Student: The target is a rubrerythrin diiron-binding domain-containing protein from a Cloacimonadota bacterium, possibly just one domain of it. The binder is a minibinder of 69 residues.

Target sequence: MSKISPAVVEAIKIAIQMEKDGRRFYEECVKKTENQLGKKMFESLARDEIGHLHTFQKMFDTLIGTEQWKELAQGSPNVGKVPIFEGRTNKKVEVNQSDIDALRIGMESERKGIELYKKAAGEVKDPMAKKIFTKIIEEEEYHYDLLKAQFDYLTKSGFWFDVAEFRMDAKY

Starting binder sequence: MKTNEEYLEEMEELFRQVIEDLSEDALERMVEIVKELAEEADSNDEDYRLYIYARKILPAALIIILASQ

Computed backbone of the complex, before any changes:
């Protein structure tokens, strides 16, 4: 078995760091959102980002060897701030505006990921890559559906729904 | 020097090279771009949004190359 090239090793480190940055986004949403149901939803999304890392970890264990991803996860750099939550220009007009912006950014991120991974799945020939992309697509579609449902409910009613009702109704 | 649009166009072309040629050189350049974007992502909302998008492209390229080995 040939050794993994330095370019691939570096890409793995960055991919792990990028997944940590995605989790940080939702963790900042938890801090900024005042509504308890909103906090609960963003906590659930942050927790699901750990699942994305585990998906990559299983692929990396298969392809580059056991335990190496744990070393990479420890040494990965990170983006320090989430600029949308900097308070410099935000007026406290309504708590919902910062929440609406967070929901929009989350939706945009998930939608772009779905589009990209669907294209990749359609173009790759390797069955393992297709399976990995399909699993990622399913997770991102669930996240998009949750964020969109919450966005629609919040903008129409002014209230948050409980994420537990969405999970029990949507996916088992 | 590059605008966000130019970075996005370059990332998409590099991704095409990964899909078509399994190019590790393209992957290496993608890593350089993501690092540059990460340094700028703390500065303003537009750069952060580009970084969020770029973080989807790089793992996809990585999966393609790793699965081919």
């Amino acid at each position: 078995m040939s050794k993994i090239s330095p370019a691939v090793v570096e890409a793995i480190k960055i991919a792990i760091q990028m997944e940590k940055d995605g989790r940080r986004f939702y963790e900042e949403c938890v801090k900024k959102t005042e509504n308890q149901l909103g906090k609960k939803m963003f906590e659930s999304l942050a927790r699901d980002e750990i699942g994305h890392l585990h998906t990559f970890q299983k692929m990396f264990d298969t392809l580059i060897g056991t335990e190496q991803w744990k070393e990479l996860a420890q040494g990965s750099p990170n983006v320090g701030k989430v600029p949308i939550f900097e308070g410099r220009t935000n007026k406290k007009v309504e708590v919902n505006q910062s929440d609406i912006d967070a929901l929009r950014i989350g939706m945009e991120s998930e939608r772009k990921g779905i589009e990209l991974y669907k294209k990749a799945a359609g173009e790759v020939k390797d069955p393992m890559a297709k399976k990995i992309f399909t699993k990622i697509i399913e997770e991102e579609e669930y996240h998009y559906d949750l964020l969109k449902a919450q966005f629609d409910y919040l903008t129409k009613s002014g209230f948050w729904f409980d994420v537990a009702e969405f999970r029990m109704d949507a996916k088992y | 020097m590059k605008t966000n649009e130019e970075y996005l166009e370059e990332m998409e072309e590099l991704f095409r090279q990964v899909i078509e040629d399994l190019s590790e050189d393209a992957l290496e350049r993608m890593v350089e771009i993501v690092k540059e974007l990460a340094e700028e992502a703390d500065s303003n909302d537009e750069d952060y949004r580009l970084y969020i998008y770029a973080r989807k492209i790089l793992p996809a390229a990585l999966i393609i190359i790793l699965a081919s080995q």

Where do the two meet?

Tutor: Mostly along target helices. One hydrophobic stretch includes Val8, Ala11, Ile14, Met18, Met59 and Phe60; another includes Leu116, Tyr117, Ala129, Ile132 and Phe133. Charged residues such as Glu10, Asp21, Glu108 and Glu140 lie among them, and a loop runs through Gly80 to Ile84. The binder answers with three helices, the third making most of the contacts. Structures and outcomes alike are computed, the outcomes from scores of the modelled interface, and nothing here is measured.

Student: The first trial makes four mutations in binder helix 3: glycine in place of Asp45, arginine in place of Ile52, glutamine in place of Arg55 and valine in place of Leu58. Asp45 touches nothing lasting, Ile52 rests on target Ser109, Arg55 on Met18 and Leu58 on Ile14. Describe the resulting change in predicted affinity.

Tutor: Predicted affinity rises by a large margin, so all four mutations carry forward. Gln55 stays on Met18 and adds a hydrogen bond to target Asp21, which probably helps. Val58 reaches Ala11 as well as Ile14, Arg52 only grazes Met18, Asp21 and Gly22, and Gly45 touches nothing. The trial can't divide the credit.

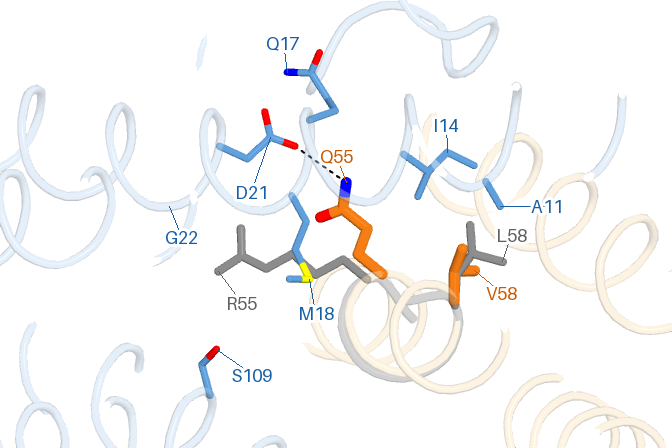
Glutamine in place of Arg55 and valine in place of Leu58 (old side chains gray, new ones orange), near target Ile14, Met18 and Asp21 (blue). Dashes in these pictures mark polar contacts in a single prediction; the text counts only contacts that most of the models share.

Student: Next come lysine in place of Glu24, alanine in place of Lys35 and methionine in place of Tyr48. Glu24 hydrogen-bonds to target Ser5, Lys35 forms a salt bridge with Glu10, and Tyr48 sits against Ile84. Tell me whether this variant gains or loses predicted affinity.

Tutor: Neither; predicted affinity is about the same, and the best design so far stays as it is. Lys24 finds no partner, Ala35 leans on target Val79 and Met48 on Pro83. The two lost polar contacts may be worth little, or other changes may offset them.

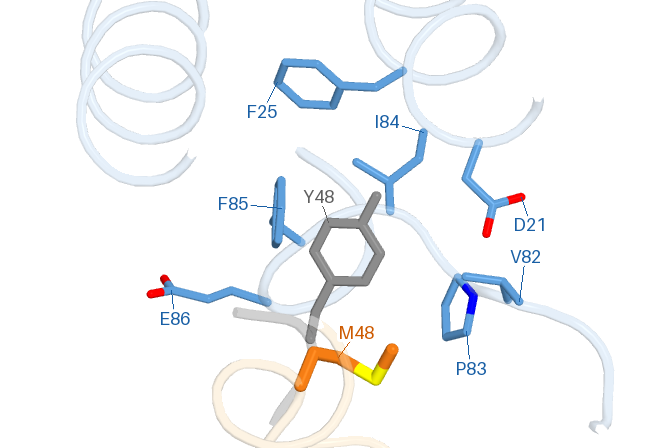
Methionine in place of Tyr48, near target Val82, Pro83 and Ile84.

Student: This trial puts isoleucine in place of Ala38, asparagine in place of Ser43, tyrosine in place of Ile63 and isoleucine in place of Leu66. Ala38 touches target Val79, and Ser43 touches nothing. Ile63 nestles among Met59, Ala129, Ile132 and Phe133, and Leu66 meets Leu63 and Ile64. Does the set compromise predicted binding relative to the best design so far?

Tutor: Yes, it compromises it badly in the predictions, and none of the four is kept. Tyr63 meets the same four target residues, and Ile66 meets Val8, Phe60 and Leu63. Ile38 moves to Gln17, and Asn43 stays idle. The whole binder shifts, though, and Gln55 loses its bond to Asp21. Tyrosine is bulkier and more polar than isoleucine, which probably suits that hydrophobic spot poorly.

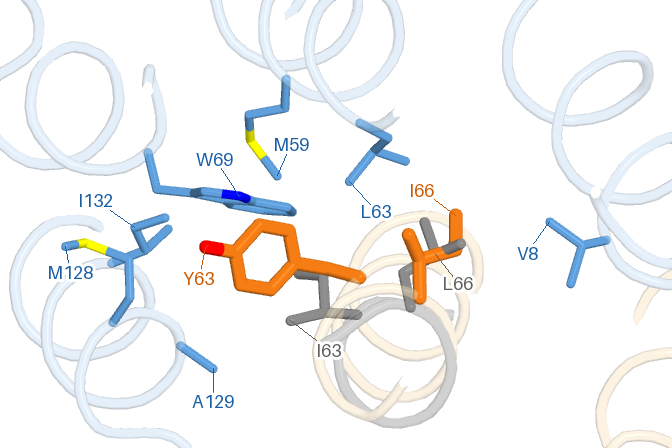
Tyrosine in place of Ile63 and isoleucine in place of Leu66, near target Met59, Leu63, Ala129 and Ile132.

Student: Now phenylalanine in place of Lys35, glycine in place of Asp42 and methionine in place of Arg52. Lys35 has its salt bridge with target Glu10, Asp42 brushes Pro83, and Arg52 grazes Met18, Asp21 and Gly22. What consequence do these mutations have for predicted binding?

Tutor: Binding is predicted to become weaker, so they are dropped. Phe35 covers target Ile14, Val79 and Val82, Met52 covers Phe25 and Ser109, and Gly42 touches nothing. Losing the salt bridge is a doubtful explanation, since the trial with alanine at 35 comes out level. The contacts don't settle the cause.

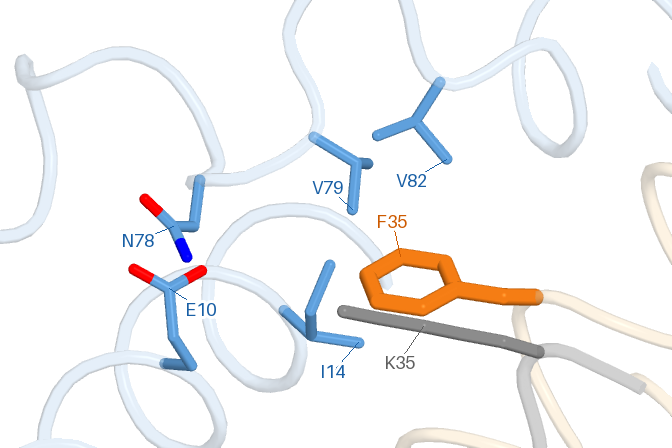
Phenylalanine in place of Lys35, near target Glu10, Ile14, Val79 and Val82.

Student: Glycine in place of Asp42 returns, with glutamate in place of Ser43 and leucine in place of Arg49. Asp42 brushes target Pro83, Ser43 is idle, and Arg49 forms a salt bridge with Glu108. I would like to know whether this trio tends to improve or spoil predicted binding.

Tutor: It tends to improve it, by a plain margin in the predictions, and all three mutations join the best design so far. Leu49 gives up the salt bridge but covers target Ile105, Glu108 and Ser109. Gly42 skims the loop from Lys81 to Ile84, and Glu43 touches nothing. The likeliest reason is that leucine suits hydrophobic Ile105, though the three arrive together.

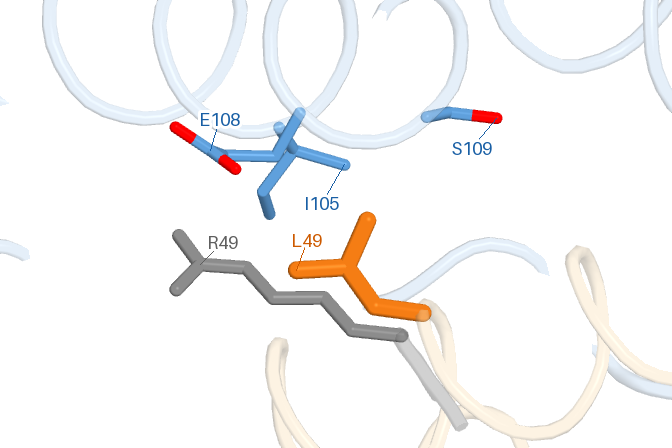
Leucine in place of Arg49, near target Ile105, Glu108 and Ser109.

Student: Four mutations follow: tyrosine in place of Phe15, isoleucine in place of Leu27, tyrosine in place of Ala60 and leucine in place of Ile63. Phe15 meets target Leu116 and Ala120; Leu27 meets Ala7, Val8 and Ala11; Ala60 meets Tyr117 and Phe133; Ile63 keeps its four neighbors. Does this reduce the binder's predicted affinity?

Tutor: Yes, predicted affinity seems to decrease by a large margin, and the set is discarded. Tyr60 actually gains contacts, including Gly113, Leu116 and Ile137, plus a hydrogen bond to target Glu140. Tyr15 bonds to the backbone of Leu116. But Ile27 only skims Ala7 and Ala11, and Leu63 keeps just Met59 and Phe133. Perhaps a large ring at 60 is too big for a place that alanine fits.

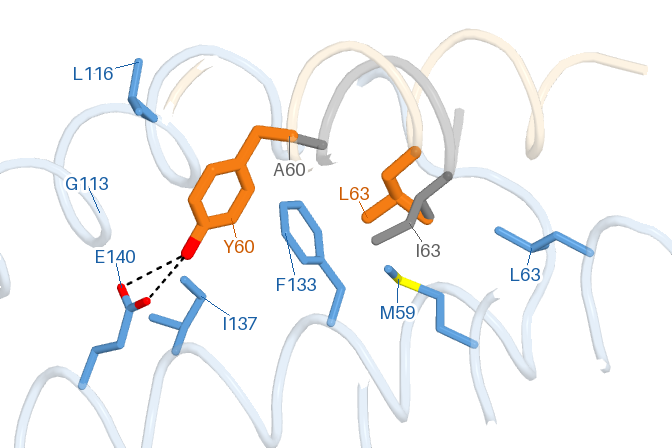
Tyrosine in place of Ala60 and leucine in place of Ile63, near target Met59, Leu116, Phe133 and Glu140.

Student: The next trial has asparagine in place of Ile19, lysine in place of Leu27, lysine in place of Leu62 and arginine in place of Ile63. Ile19 touches target Glu123; Leu62 lies on Val8, Ala11, Ile12 and Phe60; Leu27 and Ile63 sit as before. Describe the change in predicted affinity.

Tutor: Predicted affinity falls, again by a large margin, so nothing carries forward. The model no longer places the binder reliably, which leaves no new contacts to read. The likely reason is charge: three positive side chains replace hydrophobic ones facing a largely hydrophobic surface.

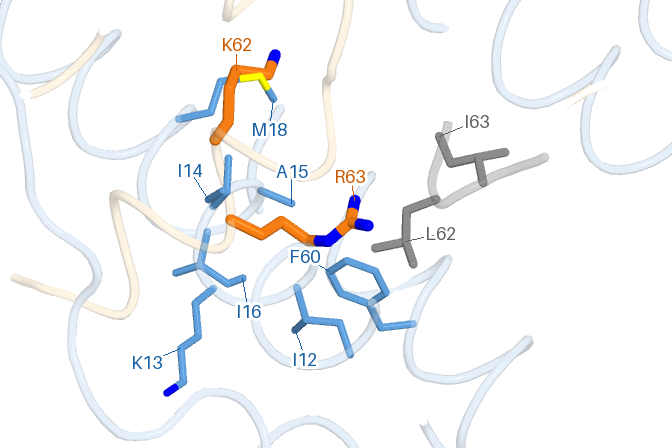
Arginine in place of Ile63 and lysine in place of Leu62, laid onto the earlier design's pose, near target Ile12, Ala15 and Phe60.

Student: Now lysine in place of Leu8, arginine in place of Ala38, valine in place of Ala41 and serine in place of Gly45. Leu8 touches nothing, Ala38 touches target Asn78, Ala41 touches Gly80, and Gly45 skims Ile105. Does the variant gain or lose predicted affinity?

Tutor: Neither; the prediction is about level, and the best design so far is unchanged. Lys8 remains free, Arg38 skims target Gln17, Val41 moves to Pro83, and Ser45 rests on Ile105. These side chains make few contacts before or after, which may be why so little changes.

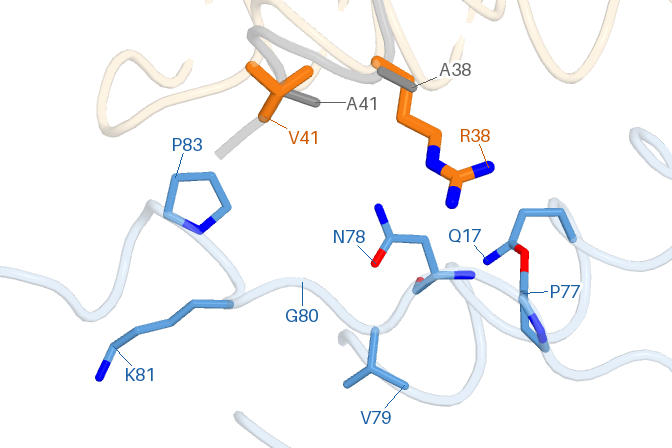
Arginine in place of Ala38 and valine in place of Ala41, near target Gln17, Asn78, Gly80 and Pro83.

Student: This one has glycine in place of Ala38, leucine in place of Ile57 and valine in place of Pro59. Ala38 touches target Asn78, Ile57 touches Leu116, and Pro59 touches Ala15, Met18 and Phe56. Does it compromise predicted binding relative to the best design so far?

Tutor: No, it's a plain improvement in the predictions, and all three mutations carry forward. Leu57 and Val59 keep the same target neighbors, while Gly38 merely skims Gly80. Elsewhere Gln55 gains Ile14, Lys56 gains Tyr117 and Leu66 gains Phe60. The contacts don't show which mutation is responsible.

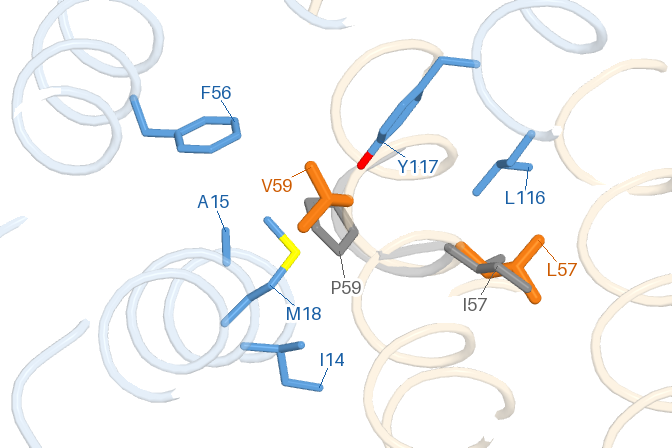
Valine in place of Pro59 and leucine in place of Ile57, near target Ala15, Met18, Phe56 and Leu116.

Student: Next, aspartate in place of Tyr53, methionine in place of Ala60 and leucine in place of Ile63. Tyr53 lies on target Lys112 and Leu116, Ala60 on Tyr117 and Phe133, and Ile63 on its usual four. What consequence is predicted for binding?

Tutor: Binding is predicted to become weaker, and the mutations are dropped. Asp53 keeps Lys112 but loses Leu116. Met60 adds Leu116 and Ala120, while Leu63 keeps only Phe133. Lys56 also loses its salt bridge with target Glu140. Methionine's extra size at 60 may again be a problem, but Leu63 is present in both losing trials.

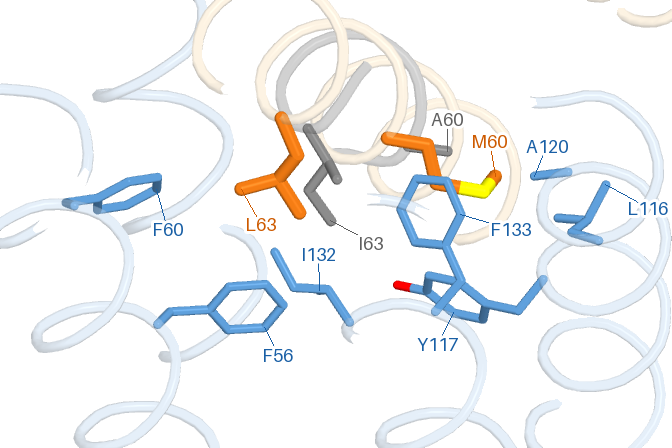
Leucine in place of Ile63 and methionine in place of Ala60, near target Leu116, Tyr117, Ile132 and Phe133.

Student: Then alanine in place of Gly38, methionine in place of Arg52 and serine in place of Ala67. Gly38 skims target Gly80, Arg52 hydrogen-bonds to the backbone of Met18 and touches Asp21, and Ala67 meets Met128 and Ala129. Does this tend to improve or spoil predicted binding?

Tutor: It seems to do neither in the predictions, so the best design so far stands. Ala38 touches nothing, Met52 only skims its surroundings, and Ser67 keeps Ala129 alone. Arg52's hydrogen bond may therefore contribute little, unless another mutation makes up for it.

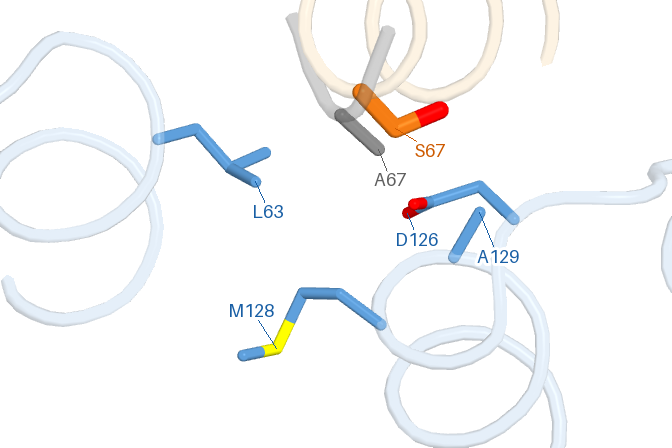
Serine in place of Ala67, near target Met128 and Ala129.

Student: Glutamate in place of Gln17, alanine in place of Glu28 and lysine in place of Arg52 come next. Gln17 is free of the target, Glu28 brushes Ala7, and Arg52 sits as just described. Does this reduce predicted affinity?

Tutor: No, predicted affinity seems steady, and nothing is carried forward. Glu17 is still free and Ala28 still brushes Ala7. Lys52 keeps the hydrogen bond to the Met18 backbone, plausibly because it is also long and positively charged.

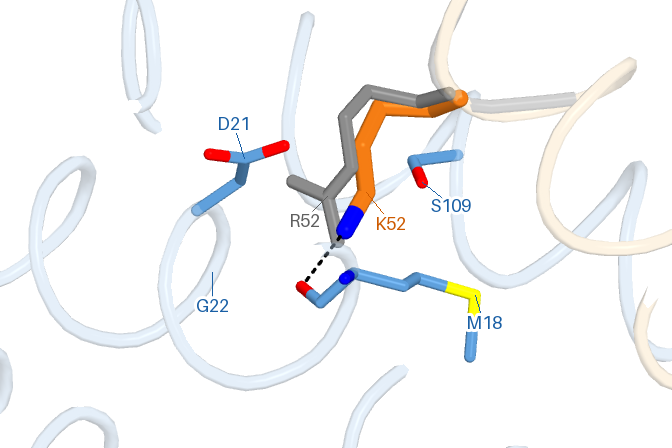
Lysine in place of Arg52, near target Met18, Asp21 and Gly22.

Student: Alanine in place of Glu28 appears again, with glutamate in place of Gly38 and lysine in place of Glu39. Glu28 brushes target Ala7, Gly38 skims Gly80, and Glu39 touches nothing. Describe the change in predicted affinity.

Tutor: Predicted affinity holds about steady, and the best design so far remains. Glu38 now lies on target Lys81, its opposite in charge, but no predicted gain follows. Ala28 and Lys39 behave like the residues they replace. Lys56 loses its hydrogen bond to the Ser109 backbone.

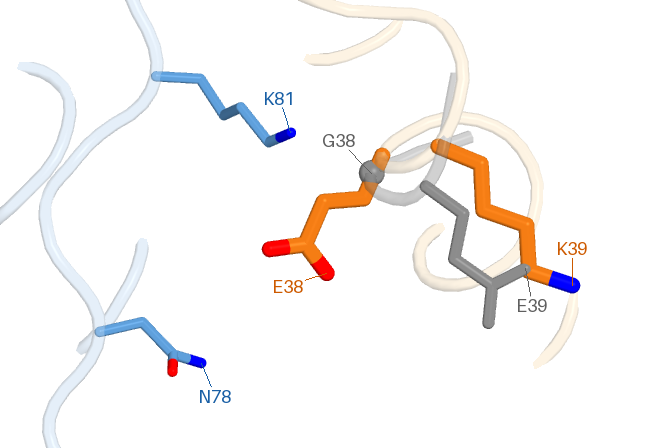
Glutamate in place of Gly38 and lysine in place of Glu39, near target Asn78 and Lys81.

Student: Now alanine in place of Val31, glutamate in place of Lys56 and tyrosine in place of Leu62. Val31 covers target Glu10, Ala11 and Ile14. Lys56 touches Met18, Gly113 and Tyr117, bonds to the Ser109 backbone and pairs with Glu140. Leu62 lies on Val8, Ala11, Ile12 and Phe60. Does predicted affinity go up or down?

Tutor: The variant loses predicted affinity, by a large margin, and is set aside. The model gives no dependable placement, so its contacts can't be read. Tyrosine is bulkier and more polar than leucine, which may suit the surroundings of 62 poorly, but the three mutations can't be separated.

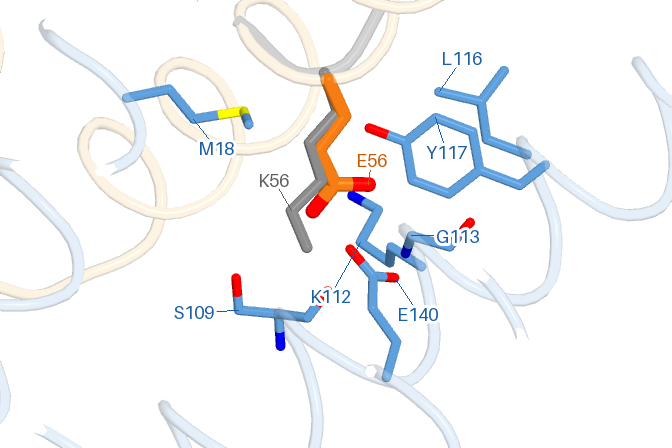
Glutamate in place of Lys56, laid onto the earlier design's pose, near target Met18, Gly113, Tyr117 and Glu140.

Student: Methionine in place of Phe15, aspartate in place of Glu39 and phenylalanine in place of Leu66 are next. Phe15 meets target Leu116 and Ala120, Glu39 is free, and Leu66 meets Phe60, Leu63 and Ile64. Is predicted binding compromised?

Tutor: No, it roughly matches the best design so far, which stays in place. Met15 loses its contacts and Asp39 has none. Phe66 meets target Met59, Thr62, Leu63 and Ile132, so a large hydrophobic ring seems acceptable there and may offset the loss at 15.

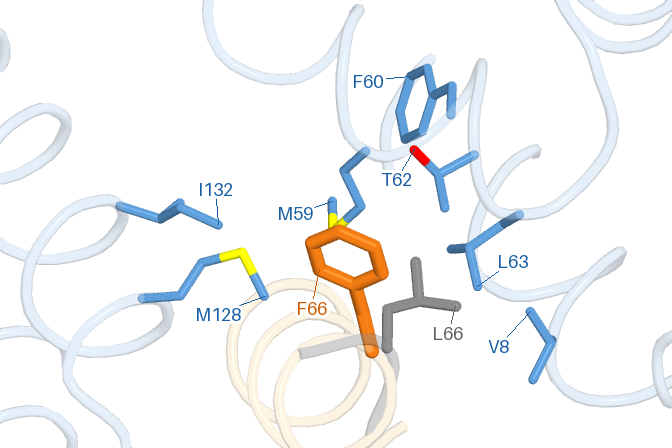
Phenylalanine in place of Leu66, near target Met59, Thr62, Leu63 and Ile132.

Student: The next set is isoleucine in place of Tyr51, glutamate in place of Lys56 and valine in place of Ile63. Tyr51 hydrogen-bonds to target Asp21 and touches Gly80; Lys56 and Ile63 have the contacts already described. What is the predicted consequence for binding?

Tutor: Almost none; predicted binding is about unchanged, and the set isn't adopted. Val63 keeps all four hydrophobic neighbors, as a smaller side chain of the same character can. Ile51 touches nothing, and Glu56 ends up near like-charged Glu140. The contacts don't explain why those losses cost so little.

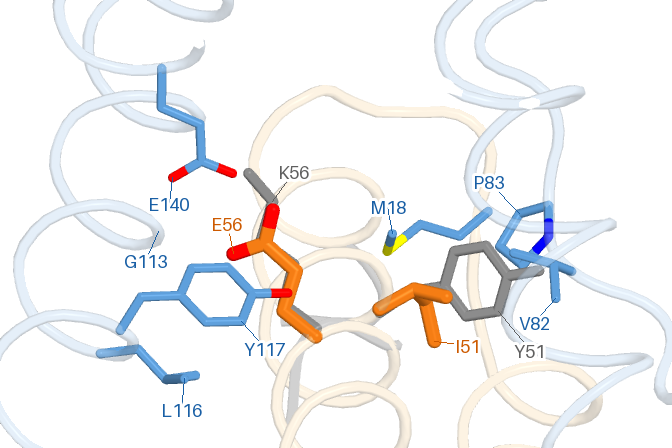
Glutamate in place of Lys56 and isoleucine in place of Tyr51, near target Met18, Pro83, Tyr117 and Glu140.

Student: Here we have lysine in place of Glu20, phenylalanine in place of Leu27 and alanine in place of Gly38. Glu20 is free, Leu27 meets target Ala7, Val8 and Ala11, and Gly38 skims Gly80. Does this tend to improve or spoil predicted binding?

Tutor: Neither, it seems; the prediction is about level and the mutations aren't kept. Phe27 meets the same three target residues, presumably because it is hydrophobic too. Lys20 and Ala38 touch nothing.

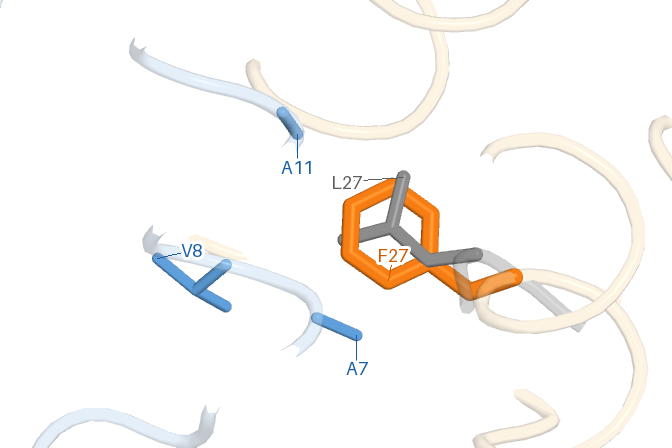
Phenylalanine in place of Leu27, near target Ala7, Val8 and Ala11.

Student: That is the last trial. Which design stands as the overall best?

Tutor: The one with glycine at 38, 42 and 45, Glu43, Leu49, Arg52, Gln55, Leu57, Val58 and Val59. It is predicted to bind far better than the start, though whether it really binds is unknown.

Final binder sequence: MKTNEEYLEEMEELFRQVIEDLSEDALERMVEIVKELGEEAGENGEDYLLYRYAQKLVVAALIIILASQ

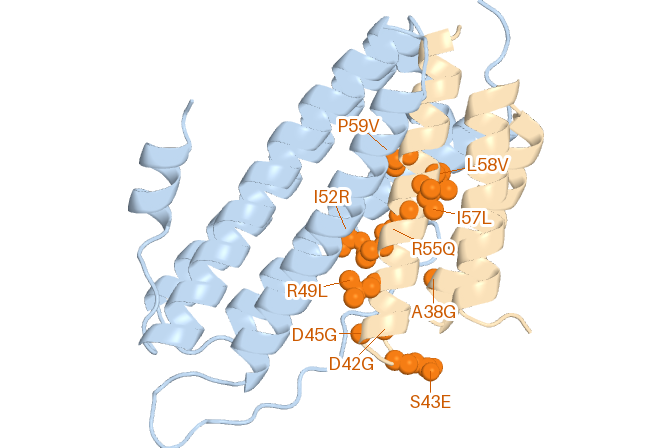
The whole final complex, target pale blue and binder pale orange, with side chains that differ from the start as orange spheres.

Student: So what does this target want from a binder?

Tutor: The predictions favor a hydrophobic center on helix 3. Leu62 faces target Val8, Ala11, Ile12 and Phe60, while Ile63 faces Met59, Ala129, Ile132 and Phe133. Valine also seems acceptable at 63. Sets that put positive charge at both positions, or tyrosine at either, come out far worse. At 27, leucine or phenylalanine seems to suit Ala7, Val8 and Ala11, and at 66 either one seems to serve.

Student: And around that center?

Tutor: Position 60 probably wants something small beside Tyr117 and Phe133, since tyrosine and methionine both appear in losing sets, each time with Leu63. Leu49 near Ile105, Gln55 near Asp21, and Leu57, Val58 and Val59 all arrive in winning sets, so they are sensible choices without individual proof.

Student: Where is there freedom?

Tutor: Position 38 accepts alanine, arginine or glutamate at little predicted cost, and 52 accepts lysine, with methionine less certain. Lys56 pairs with Glu140, yet glutamate there is level in one set and far worse in another, so its value is unclear. What to avoid is clearer: charge in the hydrophobic center, and bulky or polar rings where a compact side chain already fits.